# Fitting a helical minibinder to a nuclear transport factor 2 family protein

How do you cover a surface that mixes greasy side chains, exposed backbone and charges of both signs? That is the problem at this site on a nuclear transport factor 2 family protein from Ideonella, where hydrophobic strand residues lie among polar loops. Burying the former tends to pay, while burying the latter costs hydrogen bonds to water.

Target sequence: MPSRAKAQTAALMASPDDVEGQFYEALREGDLDKVMAVWSEEDELLCVHPGGPRLVGAAAVRTGFEAVCSNGALNIHAENVRRMQTLGCAVHSVMERIEVNEDGAIRTGWVMATNVYLKTALGWRMVAHHASPASEDALPEIVEAPTVLH

Starting binder, 79 residues: SLTLVERLAIVLADLSRALDAAGDDLEAGARAYRQAEFEFALMKQYYAGPEDRIDDAKRSIREIKRQMEDAYEDFLRRQ

Computed backbone of the complex, before any changes:
């Protein structure tokens, strides 16, 4: 049976939305250990940060988030989440609203991210995060046109 | 794998193209400049490169920021 601490962690990771909430909270706190706690320990991990290379595996992913957590305040909030889910896999398309403090100036903008979660024995865990900057001109969604035409 | 300076040079190049495309549209130019400022800050936030030997990179980073400012000032003067 899992320890009490592992059982409480599994309860906090009971859904992809729970994992996603913990991930963005950890980033806002700059808590690297909490960020890494949402990631799978059983799977190969993939991460792409804005402008960055593809990071493969836990050590590379941890180094990438260590930089994020140490480089300054990151006020990041998930918005307009679109969800696709099977029994054991969930994919979220997330609009991240970000405020970055650059030498005392607040810069605000958007990052589009795709987050992938797998269901493990300990609950849901993140296995991929792919993020890129989005301009204000790219914020409108292209949605399937109505089919009512004569 | 791009260095931080190379990533920021791309932000500057994208700004220059967006300002050219804006033409005499002041609002489009302002949006382009705000986007470039955000992307510049974002690239610095997410950079995970080596901490050693970044003094020369710091000078190049400041120079790119100044060139972004100059590009927007030139855009405004053309109006």
């Amino acid at each position: 049976m899992p320890s009490r601490a592992k059982a409480q962690t599994a309860a906090l990771m009971a859904s992809p939305d729970d994992v996603e909430g913990q991930f963005y909270e950890a980033l806002r706190e700059g808590d690297l250990d909490k960020v890494m706690a949402v990631w799978s320990e059983e799977d190969e991990l993939l991460c792409v940060h804005p402008g960055g290379p593809r990071l493969v595996g836990a050590a590379a992913v941890r180094t990438g988030f260590e930089a994020v957590c140490s480089n300054g305040a990151l006020n990041i909030h998930a918005e307009n989440v679109r969800r696709m889910q099977t029994l054991g896999c969930a994919v979220h398309s997330v609009m991240e609203r970000i405020e970055v403090n650059e030498d005392g100036a607040i810069r605000t903008g958007w990052v589009m991210a795709t987050n992938v979660y797998l269901k493990t024995a300990l609950g849901w865990r993140m296995v991929a995060h792919h993020a890129s900057p989005a301009s204000e001109d790219a914020l409108p969604e292209i949605v399937e046109a109505p089919t009512v035409l004569h | 794998s791009l260095t931080l300076v190379e990533r920021l040079a791309i932000v500057l190049a994208d700004l220059s193209r967006a300002l050219d495309a804006a033409g005499d549209d002041l609002e489009a130019g302002a949006r382009a400049y705000r986007q470039a400022e955000f992307e510049f800050a974002l690239m610095k936030q997410y950079y995970a490169g080596p901490e050693d030997r970044i003094d020369d990179a710091k000078r190049s980073i400041r120079e790119i920021k100044r060139q972004m400012e100059d590009a927007y000032e030139d855009f405004l003067r053309r109006q």

The binder uses mainly its second helix, with Phe38 on the target's strands and Gln45 and Tyr46 against the neighboring loops. All structures and effects on binding here are computed predictions rather than measurements.

## 1. F38M

Relative to the starting design, F38M is predicted to disfavor complex formation. Binder Phe38 lies across target Ile98 and the strand from Arg107 to Val111. Methionine keeps Arg107 through Gly109 and reaches Val100, but gives up Ile98, Trp110 and Val111. Glycine leaves a strand's backbone exposed, and a flat ring probably covers that surface better than a flexible chain does. Phe38 stays.

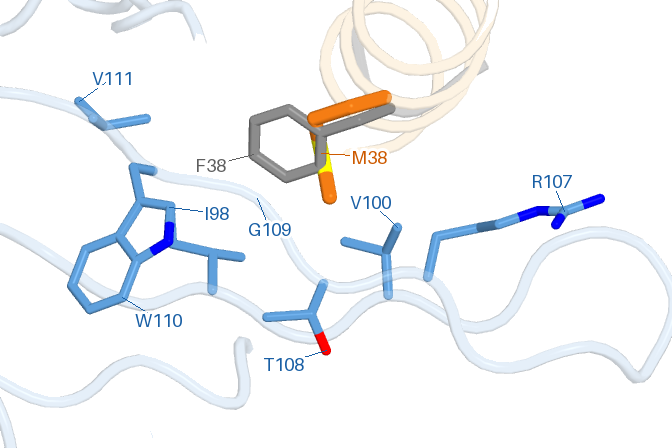
F38M, with the old side chain in gray, the new one in orange, and target residues including Ile98, Val100 and Gly109 in blue. Here and below, any dashes link polar atoms that lie close in one sampled model; the description keeps to bonds found in a majority of the models.

## 2. R7G

The model suggests that R7G enhances recognition of the target. Arg7, on the binder's first helix, rests against target Gly51 and hydrogen-bonds to its backbone, whereas glycine makes no lasting contact. Meanwhile, binder Tyr47 gains hydrogen bonds to the backbone of target His49 and Pro50, and binder Leu42 shifts from target Val111 and Pro133 to Ile98. The benefit may therefore be indirect, arising from how the second helix settles. R7G is carried forward.

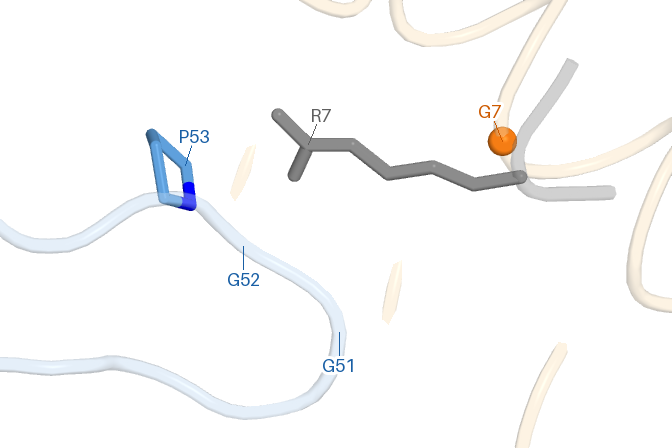
R7G beside target Gly51, Gly52 and Pro53.

## 3. Y47T

Next is Y47T: predicted binding worsens. At the end of the second helix, binder Tyr47 hydrogen-bonds to the backbone of target His49, Pro50 and Gly52. Threonine only grazes target Asn71. It also has a hydroxyl, but presumably holds it too close to the helix to reach that backbone. Tyr47 is kept.

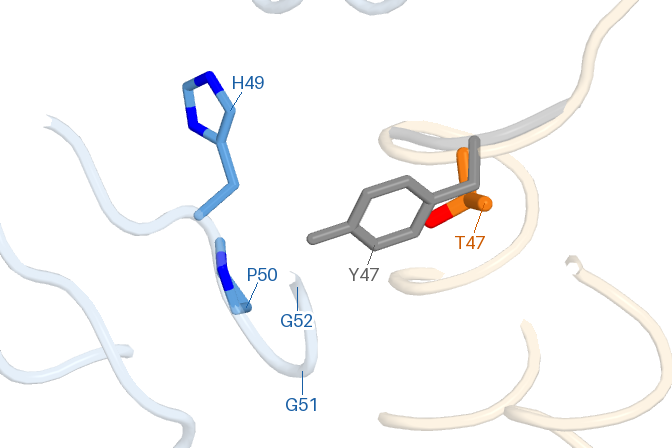
Y47T and the target loop from His49 to Gly52.

## 4. M43Q

The computed effect of M43Q on binding is neutral. Met43, on the binder's second helix, only brushes target Pro50 and Gly51, while glutamine forms a hydrogen bond to the Pro50 backbone. That bond may simply repay the cost of taking water away from the amide. The best design so far keeps Met43.

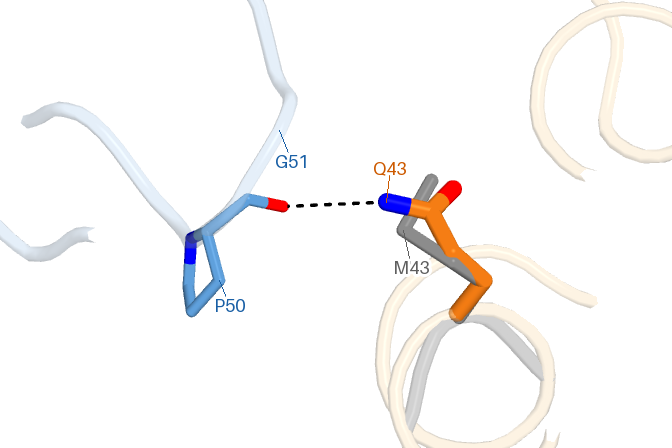
M43Q next to target Pro50 and Gly51.

## 5. F38N

Compared with the best design so far, F38N is expected to strongly disfavor complex formation. Asparagine hydrogen-bonds to the backbone of target Thr108, but the ring's packing against Ile98 and Arg107 through Gly109 is gone. Binder Phe40 and Ala41 also lose contact with target Glu102. Together with the methionine result, this suggests that the strand needs broad nonpolar coverage, for which a hydrogen bond is a poor substitute. Phe38 stays again.

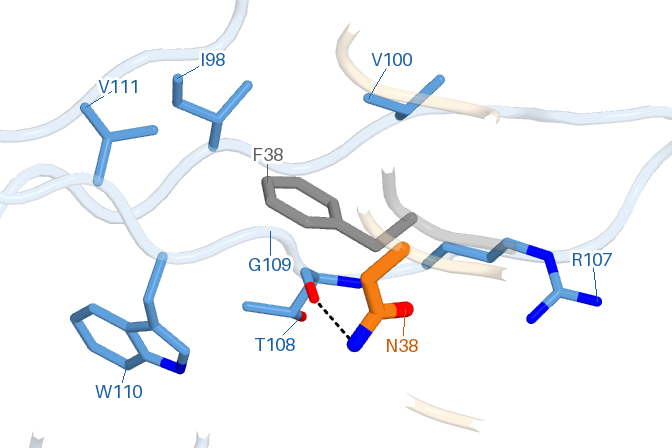
F38N with target Ile98, Val100 and Arg107 through Val111.

## 6. Q45L + R53A

Modelling suggests that Q45L + R53A hinders recognition. Binder Gln45 hydrogen-bonds to the backbone of target Val68, Asn71 and Gly72. Leucine still packs against Asn71 and Leu74 and adds Val100, but its side chain cannot donate hydrogen bonds. In the binder's loop, Ala53 loses the faint contact that arginine has with target Asn71. The missing polar bonds are a plausible cause, although the replacements are not tested separately. Neither is kept.

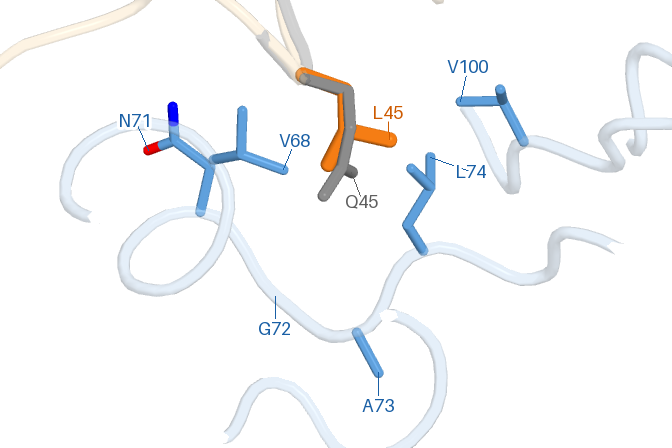
Q45L among target Val68, Asn71, Gly72, Leu74 and Val100.

## 7. E37M + R53F

With E37M + R53F, predicted binding worsens sharply. Glu37, on the binder's second helix, forms a salt bridge with target Arg107, and methionine preserves only the packing. Binder Phe53 has no stable contact in place of arginine's light touch on target Asn71. These contacts alone do not establish why the drop is so large, or which replacement causes it. Both are discarded.

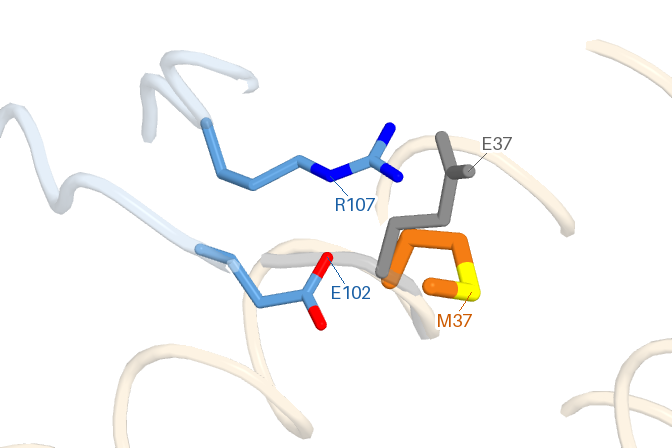
E37M near target Glu102 and Arg107.

## 8. E37Q + Y46L

The modelled effect of E37Q + Y46L is neutral. Binder Gln37 stays against target Arg107 without the salt bridge, so losing that bridge is unlikely to explain the previous variant by itself. Binder Leu46 retains tyrosine's contacts with target Pro50 and Val68 but lets go of His49 and Leu74. A smaller hydrophobic residue seems adequate here, unless the two replacements offset each other. The pair is not adopted.

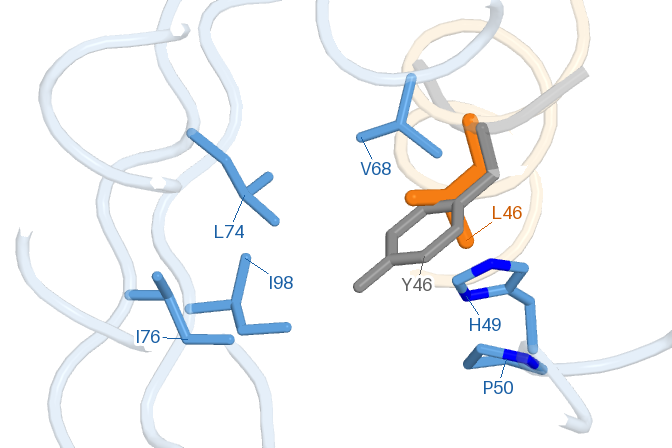
Y46L with target His49, Pro50, Val68 and Leu74.

## 9. F38V + A41L

Against the best design so far, F38V + A41L is predicted to disfavor complex formation heavily. Binder Val38 touches target Thr108 and Gly109 but no longer reaches Ile98 or Arg107. One helical turn along, Leu41 meets the same target residues as alanine: Val100, Glu102 and Arg107. Shrinking one side chain while enlarging its neighbor may keep the helix from lying flat, though the blame cannot be divided. Both are dropped.

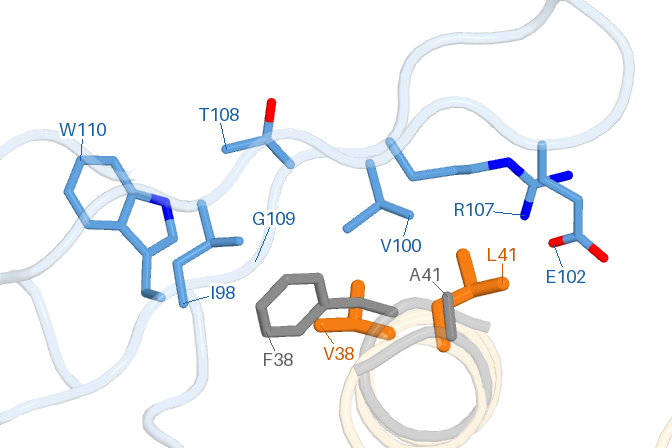
F38V + A41L facing target Ile98, Val100, Glu102 and Arg107 through Trp110.

## 10. A41V

The model indicates that A41V hinders recognition. Valine keeps alanine's contacts with target Val100 and Glu102 but loses Arg107. Binder Glu37 and Phe38 also stop packing against that arginine, and Phe38 leaves target Thr108. The likely reading is that the helix sits very close to the target here, so extra bulk disturbs the neighbors. Ala41 remains.

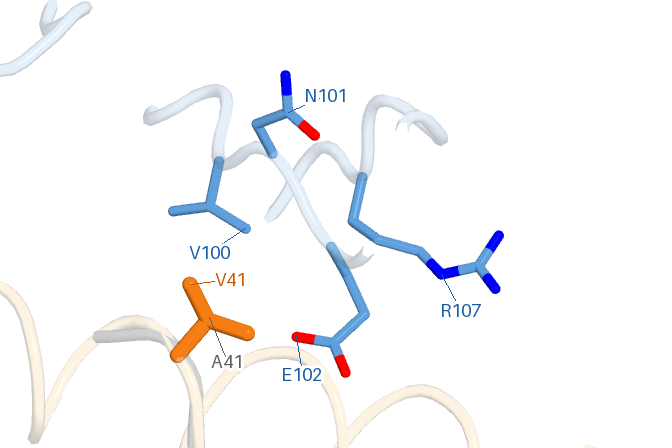
A41V beside target Val100, Asn101, Glu102 and Arg107.

## 11. L42R + Q45Y

For L42R + Q45Y, computed binding is far worse. Beforehand, binder Leu42 lies against target Pro50 and Ile98, and binder Gln45 bonds to the backbone around target Asn71. The variant cannot be placed reliably on the target, so its contacts are unknown. A charge in a nonpolar spot or a bulky ring against the loop could each be responsible. Neither is retained.

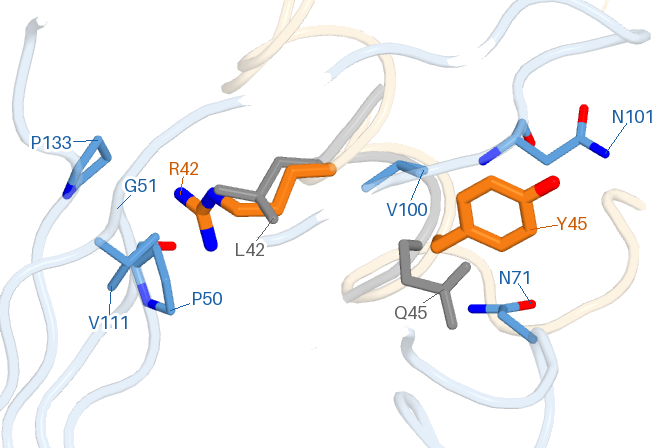
L42R + Q45Y overlaid on the earlier design's pose, with target Pro50, Asn71, Val100, Val111 and Pro133.

## 12. G7R + F40Y

The predicted effect of G7R + F40Y on binding is positive. Binder Arg7 returns and again hydrogen-bonds to the backbone of target Gly51. Binder Met43 regains its packing on target Pro50, while binder Tyr47 loses its bond to target His49.

On the second helix, Tyr40 rests against target Glu102 just as phenylalanine does. Its hydroxyl may suit those charged surroundings, but it makes no new hydrogen bond with the target that would explain the gain. Both replacements are carried forward.

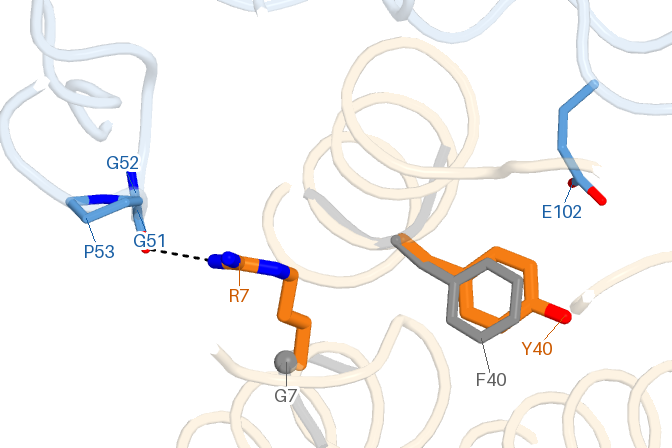
G7R + F40Y with target Gly51, Gly52, Pro53 and Glu102.

## 13. K44R

Relative to the best design so far, K44R seems in the model to greatly disfavor complex formation. Lys44, on the binder's second helix, forms a salt bridge with target Glu102 and bonds through its own backbone to target Asn71. Arginine keeps both and adds a salt bridge to target Asp103. The contacts do not explain the loss, a reminder that an extra interaction need not mean a better design. Lys44 stays.

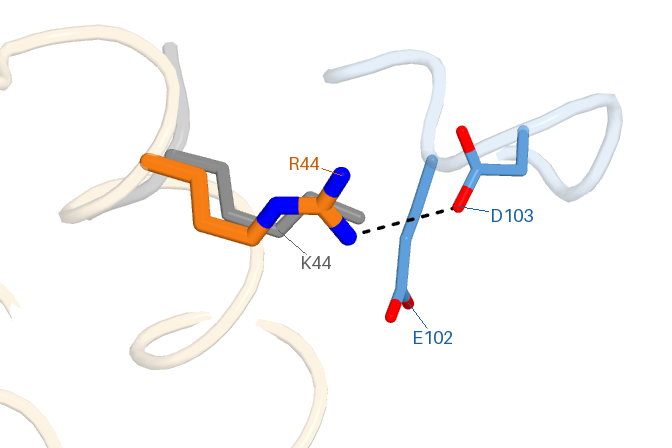
K44R near target Glu102 and Asp103.

## 14. A48Q

The model suggests that A48Q does not affect recognition. This binder loop residue bonds to target Asn71 through its backbone, which either amino acid can supply. Binder Lys44 picks up a salt bridge with target Asp103, without evident benefit. Ala48 is kept.

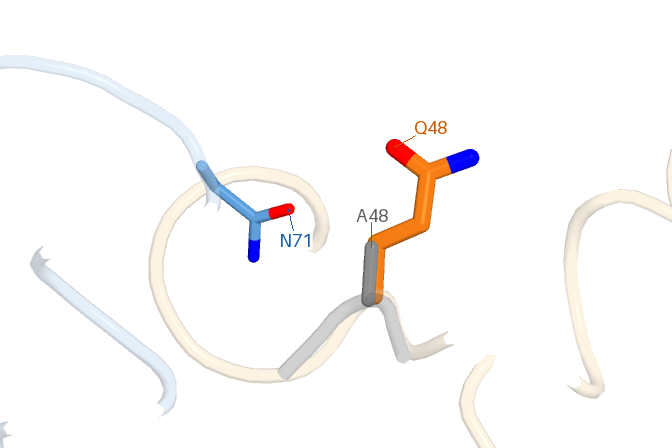
A48Q beside target Asn71.

## 15. Q45K + Y46L

With Q45K + Y46L, predicted binding holds. Binder Lys45 still packs against target Asn71 and Leu74, and trades glutamine's bonds to the Val68 and Gly72 backbone for bonds to that of Asn71 and Ala73. Unlike leucine, lysine can donate hydrogen bonds, which may be why it is tolerated. Binder Leu46 again covers only target Pro50 and Val68. The best design so far is unchanged.

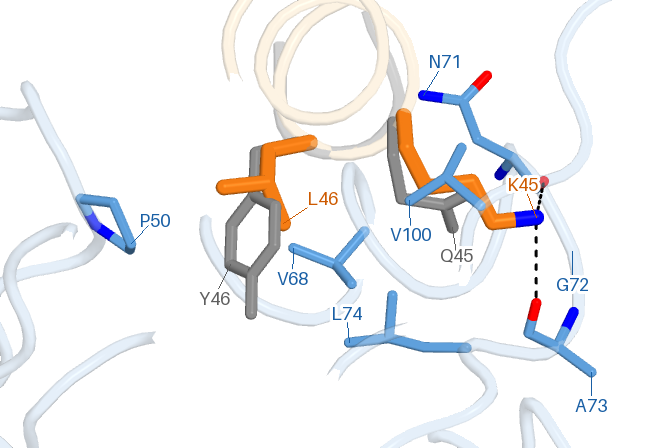
Q45K + Y46L among target Pro50, Val68, Asn71, Ala73 and Leu74.

## 16. Q45K + S60R

The expected effect of Q45K + S60R on binding is neutral. Binder Lys45 makes the same exchange of backbone partners, while position 60, on the binder's third helix, has no persistent target contact as serine or arginine. This supports the idea that the target loop accepts more than one kind of donor. Neither replacement is adopted.

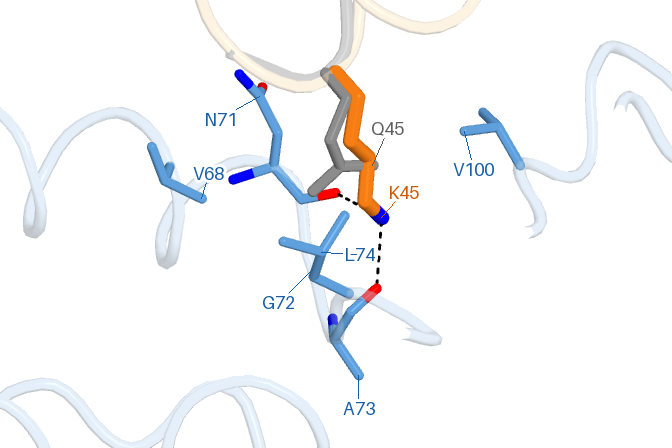
Q45K with target Val68, Asn71 through Leu74, and Val100.

## 17. A13G

Compared with the best design so far, A13G is predicted to leave complex formation unaffected. Neither residue engages the target from this spot on the binder's first helix. Glycine generally destabilizes helices, but no penalty is apparent at the interface. Ala13 stays.

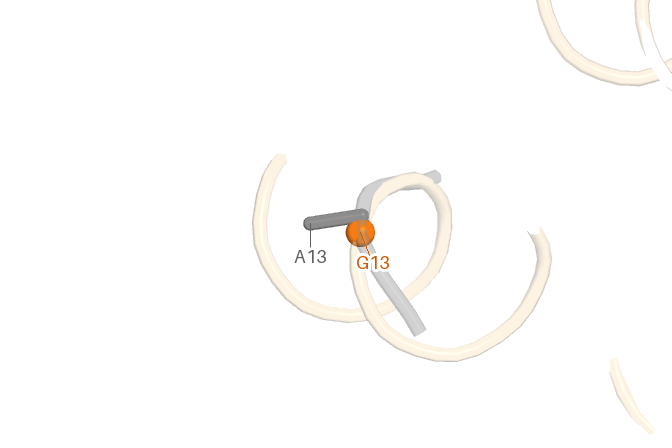
A13G, with no target residue near enough to be drawn.

## What the target wants from a binder

The best design overall is variant 12: SLTLVERLAIVLADLSRALDAAGDDLEAGARAYRQAEFEYALMKQYYAGPEDRIDDAKRSIREIKRQMEDAYEDFLRRQ

Its interface is modelled with confidence, and it is predicted to bind better than the starting design. Because position 7 returns to arginine, F40Y is the only net replacement and accounts for that improvement. Whether Gly7 would help alongside Tyr40 is untested.

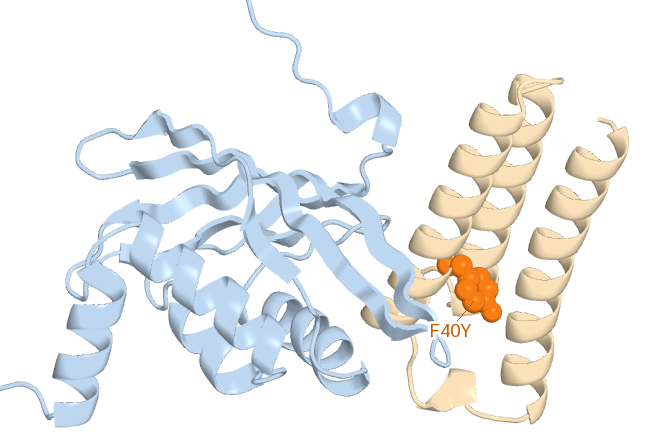
The final complex, with the target in pale blue, the binder in pale orange and the F40Y side chain as orange spheres.

The predictions favor a second helix that lies close to the target's strands, with a flat aromatic ring at binder position 38, a small alanine at 41 and, less certainly, a hydrophobic residue at 42. Toward the target's loops, they favor side chains that can hydrogen-bond to backbone: glutamine or lysine at binder position 45 and a long-reaching tyrosine at 47. Beside target Glu102, they prefer binder Tyr40 and Lys44.

There appears to be room for glutamine at binder positions 37, 43 and 48, and for leucine at 46. The predictions argue against replacing the ring at 38, enlarging 41, shortening 47 or putting arginine at 44. Leucine or tyrosine at 45, arginine at 42, methionine at 37 and the loss of binder Arg53 also deserve caution, although each fares badly only as part of a pair and is never tested alone.